Designing a nanobody against a phage integrase domain

Target, the N-terminal SAM-like domain of a phage integrase from Thomasclavelia cocleata: MVFKNILNEVYYEYMEYEGKQVRGYNTIVYYENTMKNYIENSIGRMKIRFIKYKQLQDYFNELEKNKSHTTAVNAKKVIFATL

Starting binder, a 117-residue nanobody (VHH): QVQLQESGGGLVQPGGSLRLSCAASGSTTPNAAMGWYRQAPGKQREPVAISDGVEESDYAEPVKGRFTISRDNAQNKVYLQMNSLKPEDTAVYYCWLFNFLGSTESWGQGTQVTVSS

Predicted complex (target, then binder):
């Protein structure tokens, strides 16, 4: 890990201390799949304070264009649960 | 693909200044983070400074107040102004670019900075 307070770190802290305690099994599975497949090696490497509305919108638009609407919606759910 | 070319390294006395430049060529993106890493002999490569290309910058603690990152988005360049240089700043300095839209990471070849009496 290169910089502190990146989105990936915040997600894993959230899941360890809160998310796994309050979410159902199916939700946890899709969160972890979405992180692994789409977020961890992309926007998840950015520092939280670098992630503004424009970066989020560009990221979701890219996912909708190159993957699917469903993928973009799932990524939104995971990222906003983290933020 | 993005190619990065650093320049501006050299030998300088303690307390001196240098300005590093990095030019990005190829497919440019306003969404890329750009910055500088450094690697001293026998040590791991470490972050120095990063810019989001809009208004945010971040610095490693040992360089805060001495180094300033800046960016010319029109020319796809990033600069590192290094003031009050110390021997412990001696390292190869690498330009870095990360485009999170395509998960694309690029590195320059590095430029040597040596701070010595």
């Amino acid at each position: 890990m290169v910089f502190k307070n990146i989105l990936n770190e915040v997600y894993y802290e959230y899941m360890e201390y809160e998310g796994k305690q309050v979410r159902g099994y199916n939700t946890i599975v899709y969160y972890e799949n979405t992180m692994k497949n789409y977020i961890e090696n992309s926007i998840g490497r950015m520092k939280i304070r670098f992630i503004k509305y424009k970066q989020l919108q560009d990221y979701f638009n890219e996912l909708e264009k190159n993957k699917s609407h469903t993928t973009a919606v799932n990524a939104k759910k995971v990222i906003f649960a983290t933020l | 693909q993005v190619q990065l070319q650093e320049s501006g390294g050299g030998l300088v006395q303690p307390g001196g200044s240098l300005r590093l430049s990095c030019a990005a060529s190829g497919s440019t993106t306003p969404n890329a983070a750009m910055g500088w890493y450094r690697q001293a002999p026998g040590k791991q490569r470490e972050p120095v400074a990063i810019s989001d290309g809009v208004e945010e910058s971040d610095y490693a603690e040992p360089v805060k107040g001495r180094f300033t990152i800046s960016r010319d988005n029109a020319q796809n360049k990033v600069y590192l102004q290094m003031n009050s240089l110390k021997p412990e700043d001696t390292a190869v300095y690498y330009c870095w670019l990360f485009n999170f839209l395509g998960s694309t990471e690029s590195w320059g070849q590095g430029t040597q900075v040596t701070v010595s009496s």

Residues are numbered sequentially along each chain, not by an antibody scheme. All structures and binding outcomes here come from computation, and none has been measured.

The site spans helices and loops of the target. In the starting model, the binder's CDR2 faces target Lys47, Arg49 and Phe50. CDR3 lies against target residues from Asn41 to Met46, along with Gln55, Asp58, Tyr59 and Glu62. Framework residues cover target Val2 and Phe3, and Asn31 in CDR1 hydrogen-bonds to target Asp58. Each variant mutates the working design, the best binder so far, and is compared with it.

1. D58W is predicted to impair binding. In CDR2, binder Asp58 packs against target Lys47 and Arg49 and forms salt bridges with them. With tryptophan there, the binder has no reliable placement on the target. A bulky, neutral ring is probably a poor substitute for a carboxylate beside these positive charges. The starting sequence remains the working design.

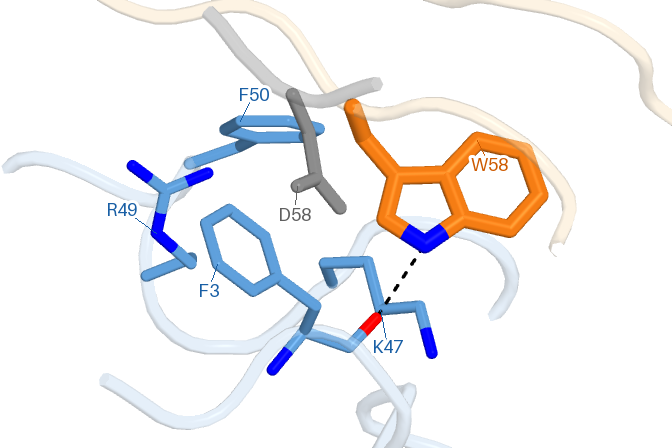
D58W is shown near target Lys47 and Arg49, with the old side chain gray, the new one orange and target residues blue. Each close-up shows one of several predicted models, with close polar atoms joined by dashes; the description keeps to bonds found in a majority of the models.

2. F100W is also predicted to impair binding and is dropped. Phe100 of CDR3 sits among target Ser42, Ile43, Met46, Gln55 and Tyr59. Tryptophan keeps the aromatic character, yet the complex can no longer be modelled with confidence. The space may suit a phenyl ring better than the larger indole.

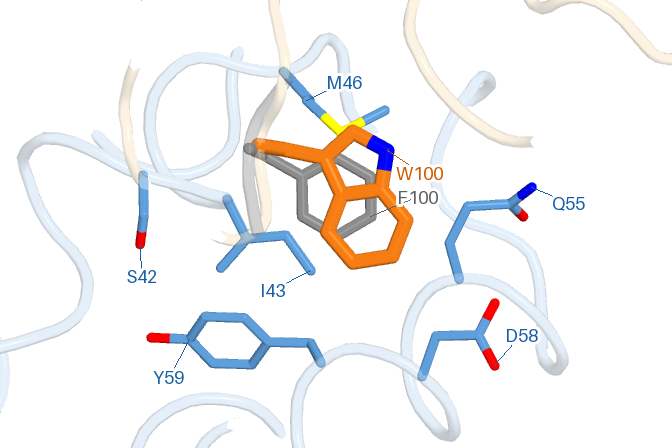
F100W is shown with target Ser42, Ile43, Met46, Gln55 and Tyr59.

3. S57K with F100H impairs predicted binding. Ser57 in CDR2 makes a backbone hydrogen bond to target Arg49, and Phe100 supplies the packing just described. The variant's pose is uncertain. Lysine brings positive charge toward a basic patch, while histidine is smaller and more polar than phenylalanine, so either could be responsible. Neither is kept.

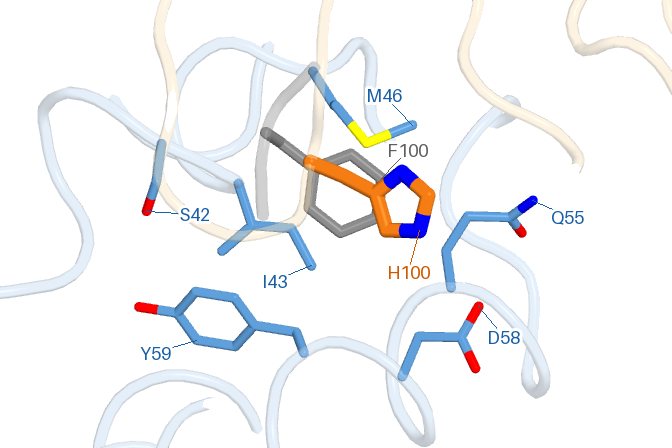
F100H is shown among target Ser42, Ile43, Met46, Gln55 and Tyr59.

4. L101V is predicted to impair binding. Leu101 in CDR3 rests on target Asp58, Tyr59 and Glu62, whereas the valine variant yields no dependable arrangement. Valine is hydrophobic too, but it is shorter and branches next to the backbone, so it may fail to reach this helix. Leucine stays.

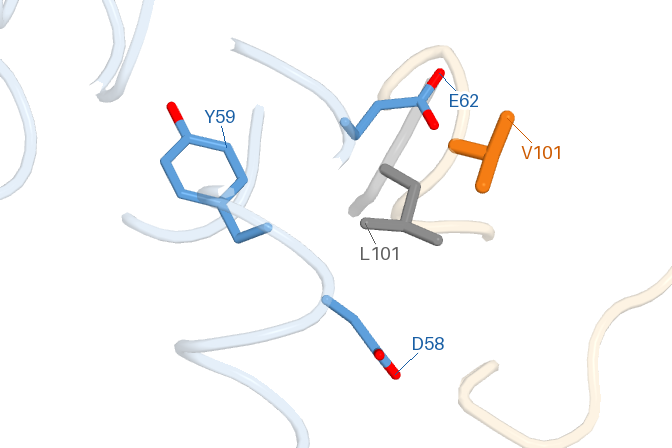
L101V, laid onto the earlier design's pose, is shown with target Asp58, Tyr59 and Glu62.

5. With S103W, predicted binding is again impaired. Ser103 of CDR3 hydrogen-bonds to the backbone of target Asn41, and the tryptophan variant cannot be placed confidently. A position this close to the target's main chain probably has little room for a large ring. The mutation is discarded.

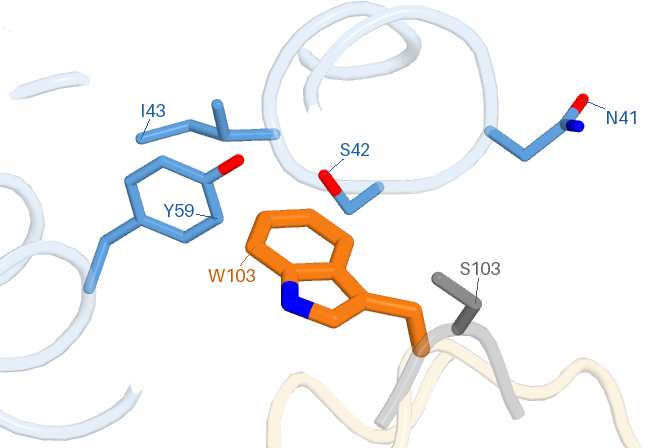
S103W, overlaid on the earlier design's pose, is shown near target Asn41 and Ser42.

6. D52Y and G53F together are predicted to improve binding. In CDR2, Asp52 packs against target Phe50, and Gly53 has no consistent contact. The new Tyr52 packs on target Lys47 and Phe50 and hydrogen-bonds to the backbone of target Val2, while Phe53 meets target Met46, Phe50 and Gln55. The rings plausibly help by covering a largely nonpolar patch, though their separate shares are unknown.

   The pose also shifts. Binder Phe98 gains contact with target Phe3, and binder Phe100 packs on target Arg45 and forms a backbone-to-backbone hydrogen bond with target Ile43. Binder Ile50 leaves target Phe3 and Phe50, and binder Glu56 loses its salt bridge to target Lys52. This variant becomes the working design.

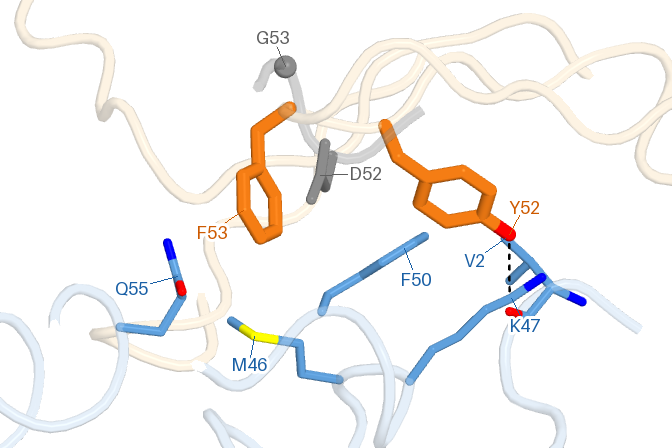
D52Y and G53F are shown with target Val2, Met46, Lys47, Phe50 and Gln55.

7. N31T with V54R is predicted to impair binding severely. Asn31 in CDR1 hydrogen-bonds to target Asp58, and Val54 in CDR2 packs on target Phe50. No trustworthy pose emerges for the variant. Threonine may be too short for that hydrogen bond, and arginine puts a long, charged chain at a nonpolar contact. The effects cannot be separated, and both mutations are dropped.

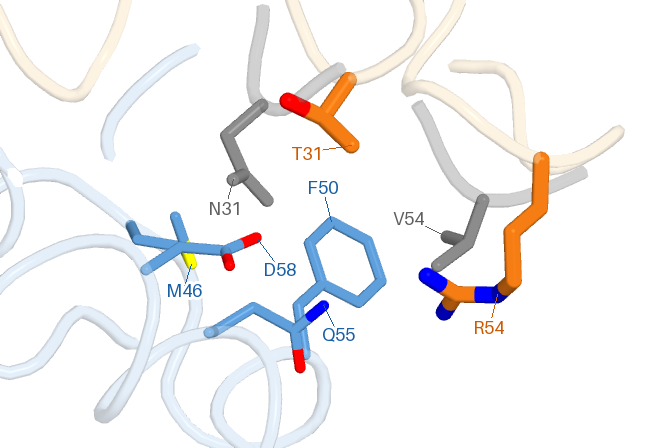
N31T and V54R, laid onto the earlier design's pose, are shown with target Phe50 and Asp58.

8. G102R leaves predicted binding essentially unchanged. Gly102 in CDR3 has no regular partner, while arginine packs against target Glu62 and forms a salt bridge with it. Binder Asn31 also gains a hydrogen bond to target Gln55. The cost of removing water from the charges and ordering a flexible side chain may offset these gains. The working design keeps glycine.

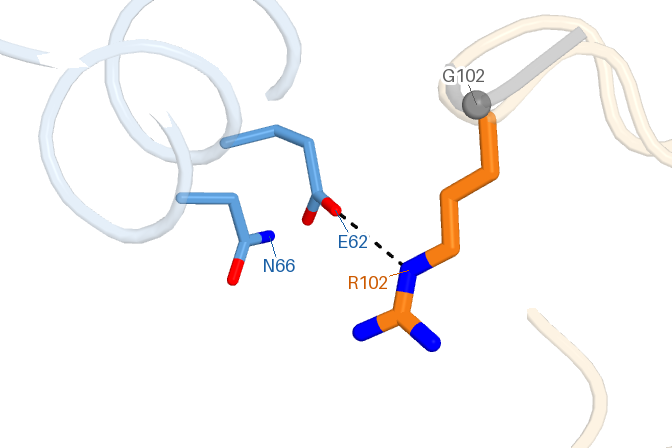
G102R is shown beside target Glu62 and Asn66.

9. F53Y is predicted to impair binding. Binder Phe53 packs on target Met46, Phe50 and Gln55; tyrosine keeps Met46 and Phe50 but loses Gln55. The only chemical difference is a hydroxyl, which perhaps finds no room or no partner and displaces the ring. Phenylalanine is retained.

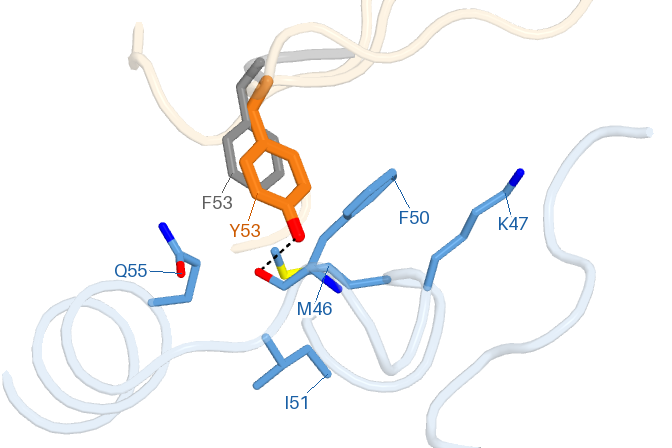
F53Y is shown with target Met46, Phe50 and Gln55.

10. Y52S greatly impairs predicted binding. Binder Tyr52 lies against target Lys47 and Phe50 and hydrogen-bonds to the backbone of target Val2. With serine, the model finds no convincing pose. Serine offers a hydroxyl but lacks tyrosine's reach and broad face, which suggests that the ring is an important support here. Tyrosine stays.

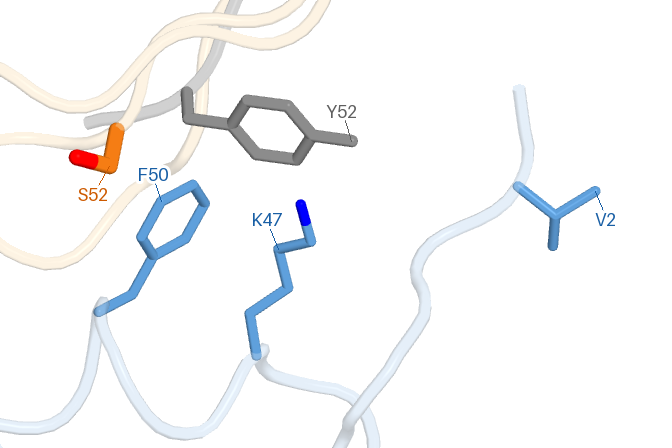
Y52S is shown with target Val2, Lys47 and Phe50.

11. D58G with L101F is predicted to impair binding sharply. In the working design, binder Asp58 forms a salt bridge with target Lys47, and binder Leu101 packs on target Asp58 and Tyr59. The variant's placement is unresolved. Glycine removes the charge and phenylalanine adds rigid bulk, and either or both could account for the loss. The pair is rejected.

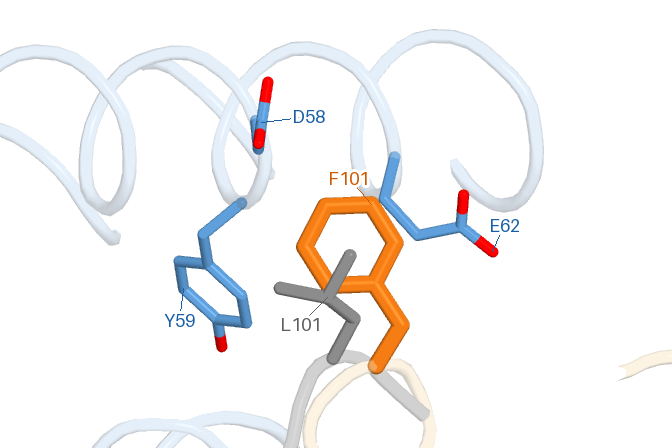
L101F, superposed on the earlier design's pose, is shown with target Asp58, Tyr59 and Glu62.

12. F98L brings a large predicted impairment of binding. Phe98 in CDR3 packs against target Phe3 and Arg45, and the leucine variant has no well-defined pose. A flat aromatic ring can pack against both another ring and an arginine side chain, so hydrophobicity alone seems insufficient here. Phe98 remains.

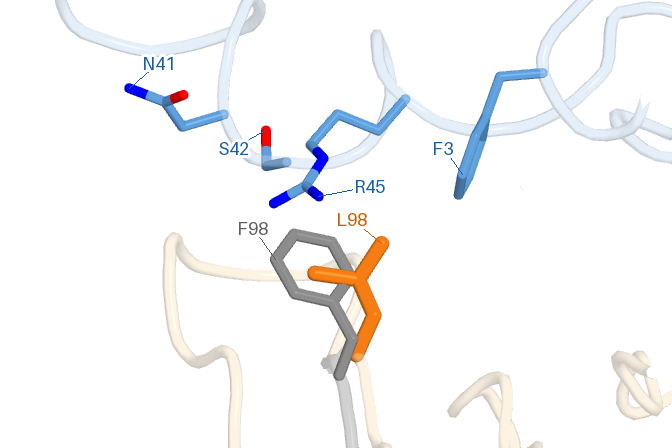
F98L is shown near target Phe3 and Arg45.

13. F98D with F100Y is predicted to impair binding heavily. Binder Phe98 contacts target Phe3 and Arg45, while binder Phe100 packs on target Arg45 and Met46 and shares a backbone hydrogen bond with target Ile43. The variant cannot be positioned reliably, even though aspartate could in principle pair with arginine. Losing the ring at 98 may be explanation enough, given F98L, so the effect of Tyr100 is unclear. Neither mutation is carried forward.

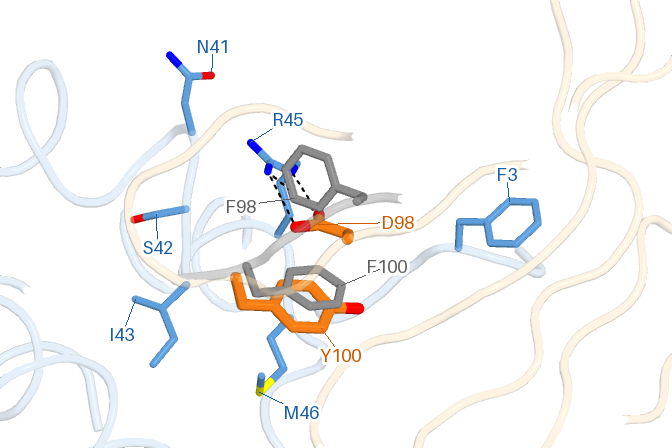
F98D and F100Y are shown with target Phe3, Ile43, Arg45 and Met46.

14. S103G is predicted to improve binding. In the working design, binder Ser103 packs on target Asn41 and Ser42, whereas glycine only grazes them. The contacts do not explain the gain. Glycine may relieve crowding or let CDR3 bend more comfortably, which would also fit the result with tryptophan. The working design now carries Gly103.

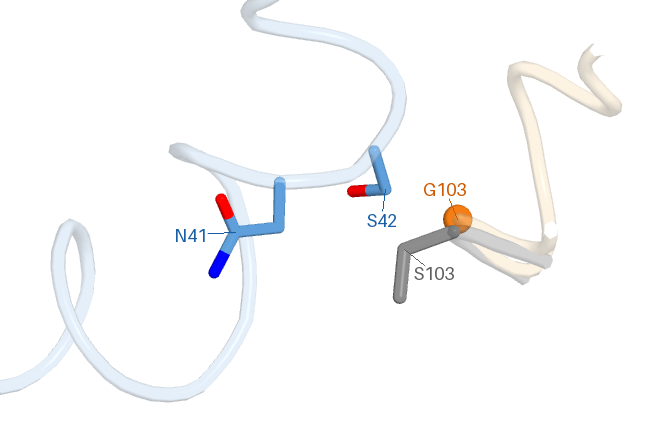
S103G is shown beside target Asn41 and Ser42.

15. D58E with G102R improves predicted binding. Like the aspartate it replaces, binder Glu58 packs on target Met1 and forms a salt bridge with target Lys47. Binder Gly102 only brushes target Ser42 and Glu62, while Arg102 packs on Glu62 and pairs with its charge. G102R alone made little difference earlier, hinting that glutamate's longer reach helps. That test preceded Gly103, however, so neither mutation can take sole credit. Both enter the working design.

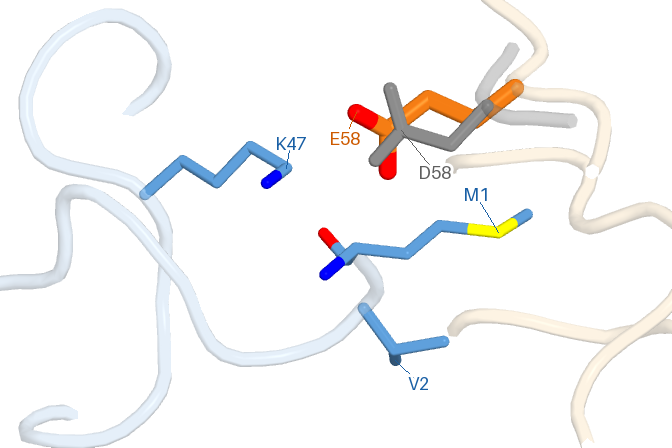
D58E is shown with target Met1, Val2 and Lys47.

16. L101M has little effect on predicted binding. Methionine keeps leucine's contacts with target Asp58, Tyr59 and Glu62 and also reaches target Ile43, while binder Asn31 gains a hydrogen bond to target Gln55. The position appears to accept either of these medium-sized nonpolar chains, and the extra contacts bring no clear benefit. Leucine is kept.

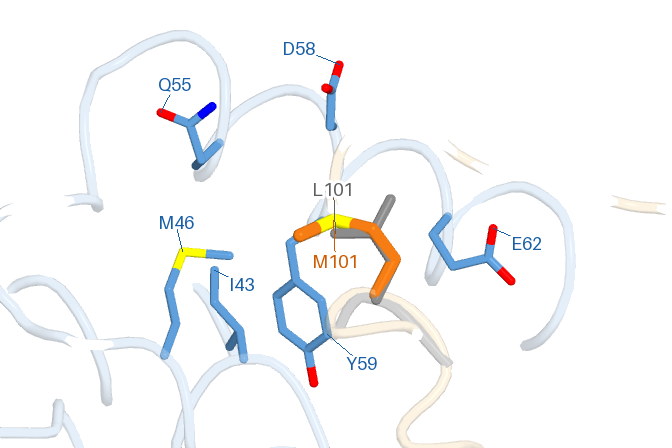
L101M is shown with target Ile43, Asp58, Tyr59 and Glu62.

17. Y59P is predicted to impair binding substantially. Binder Tyr59 in CDR2 has only a glancing contact with target Met1, and proline has no steady partner. The larger changes lie elsewhere: binder Pro47, Phe53 and Val54 lose their packing on target Met1, Met46 and Phe50, respectively, although binder Tyr52 gains packing on target Val2. Proline restricts the backbone and lacks an amide hydrogen, so it may distort the strand supporting CDR2. The mutation is dropped.

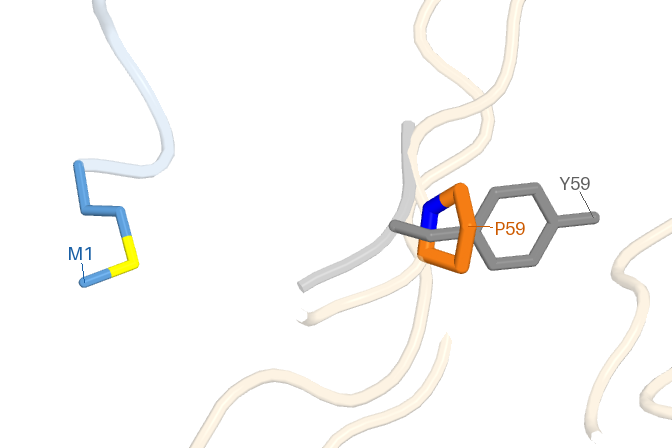
Y59P is shown near target Met1.

18. I50V with R102E leaves predicted binding about the same. Binder Ile50 in CDR2 packs on target Met1 and Val2, but valine keeps only Met1, and framework Pro47 also loses target Val2. Binder Glu102 replaces the salt bridge to target Glu62 with a nearby like charge. Both changes look unfavorable, so the contacts do not account for the outcome. Together with G102R alone, this suggests that charge at 102 matters little. The working design is unchanged.

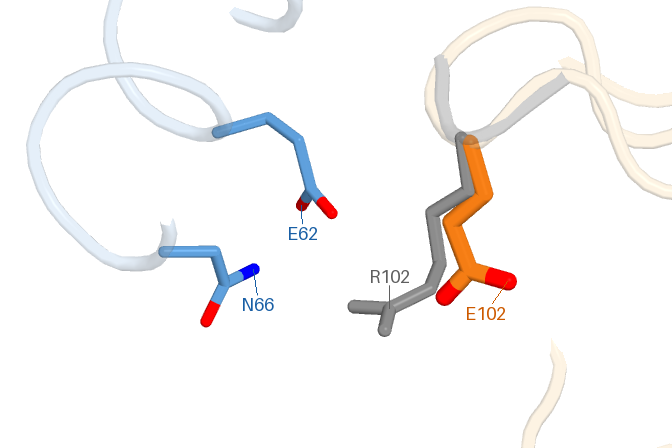
R102E is shown beside target Glu62 and Asn66.

The best design overall is variant 15, which carries D52Y, G53F, D58E, G102R and S103G. It is predicted to bind far better than the starting nanobody, and its interface is modelled with confidence.

Final sequence: QVQLQESGGGLVQPGGSLRLSCAASGSTTPNAAMGWYRQAPGKQREPVAISYFVEESEYAEPVKGRFTISRDNAQNKVYLQMNSLKPEDTAVYYCWLFNFLRGTESWGQGTQVTVSS

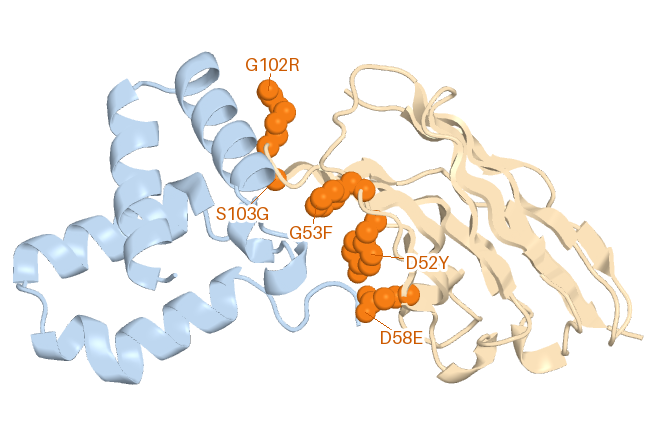
The final complex is shown with the target pale blue, the binder pale orange and the side chains that differ from the start as orange spheres.

For this target, the predictions favor aromatic packing from both CDR2 and CDR3. In CDR2, they favor tyrosine at 52 against target Lys47 and Phe50, and phenylalanine at 53 against target Met46, Phe50 and Gln55. In CDR3, they favor phenylalanine at 98 against target Phe3 and Arg45, and at 100 against target Arg45 and Met46. Binder position 101 suits leucine or methionine against target Asp58, Tyr59 and Glu62, and position 103 does best with glycine.

The predictions also favor an acid at binder position 58 facing target Lys47, with glutamate in the best design, while position 102 seems tolerant of either charge. In the final model, binder Pro47, Ile50 and Trp96 cover the target's N-terminus, binder Val54 packs on target Phe50, and binder Asn31 and Glu56 pair with target Asp58 and Arg49, respectively, though none of these was tested alone.

The substitutions to avoid, according to the predictions, are loss of the ring at binder position 52 or 98, an added hydroxyl at 53, tryptophan at 58, 100 or 103, valine at 101 and proline at 59.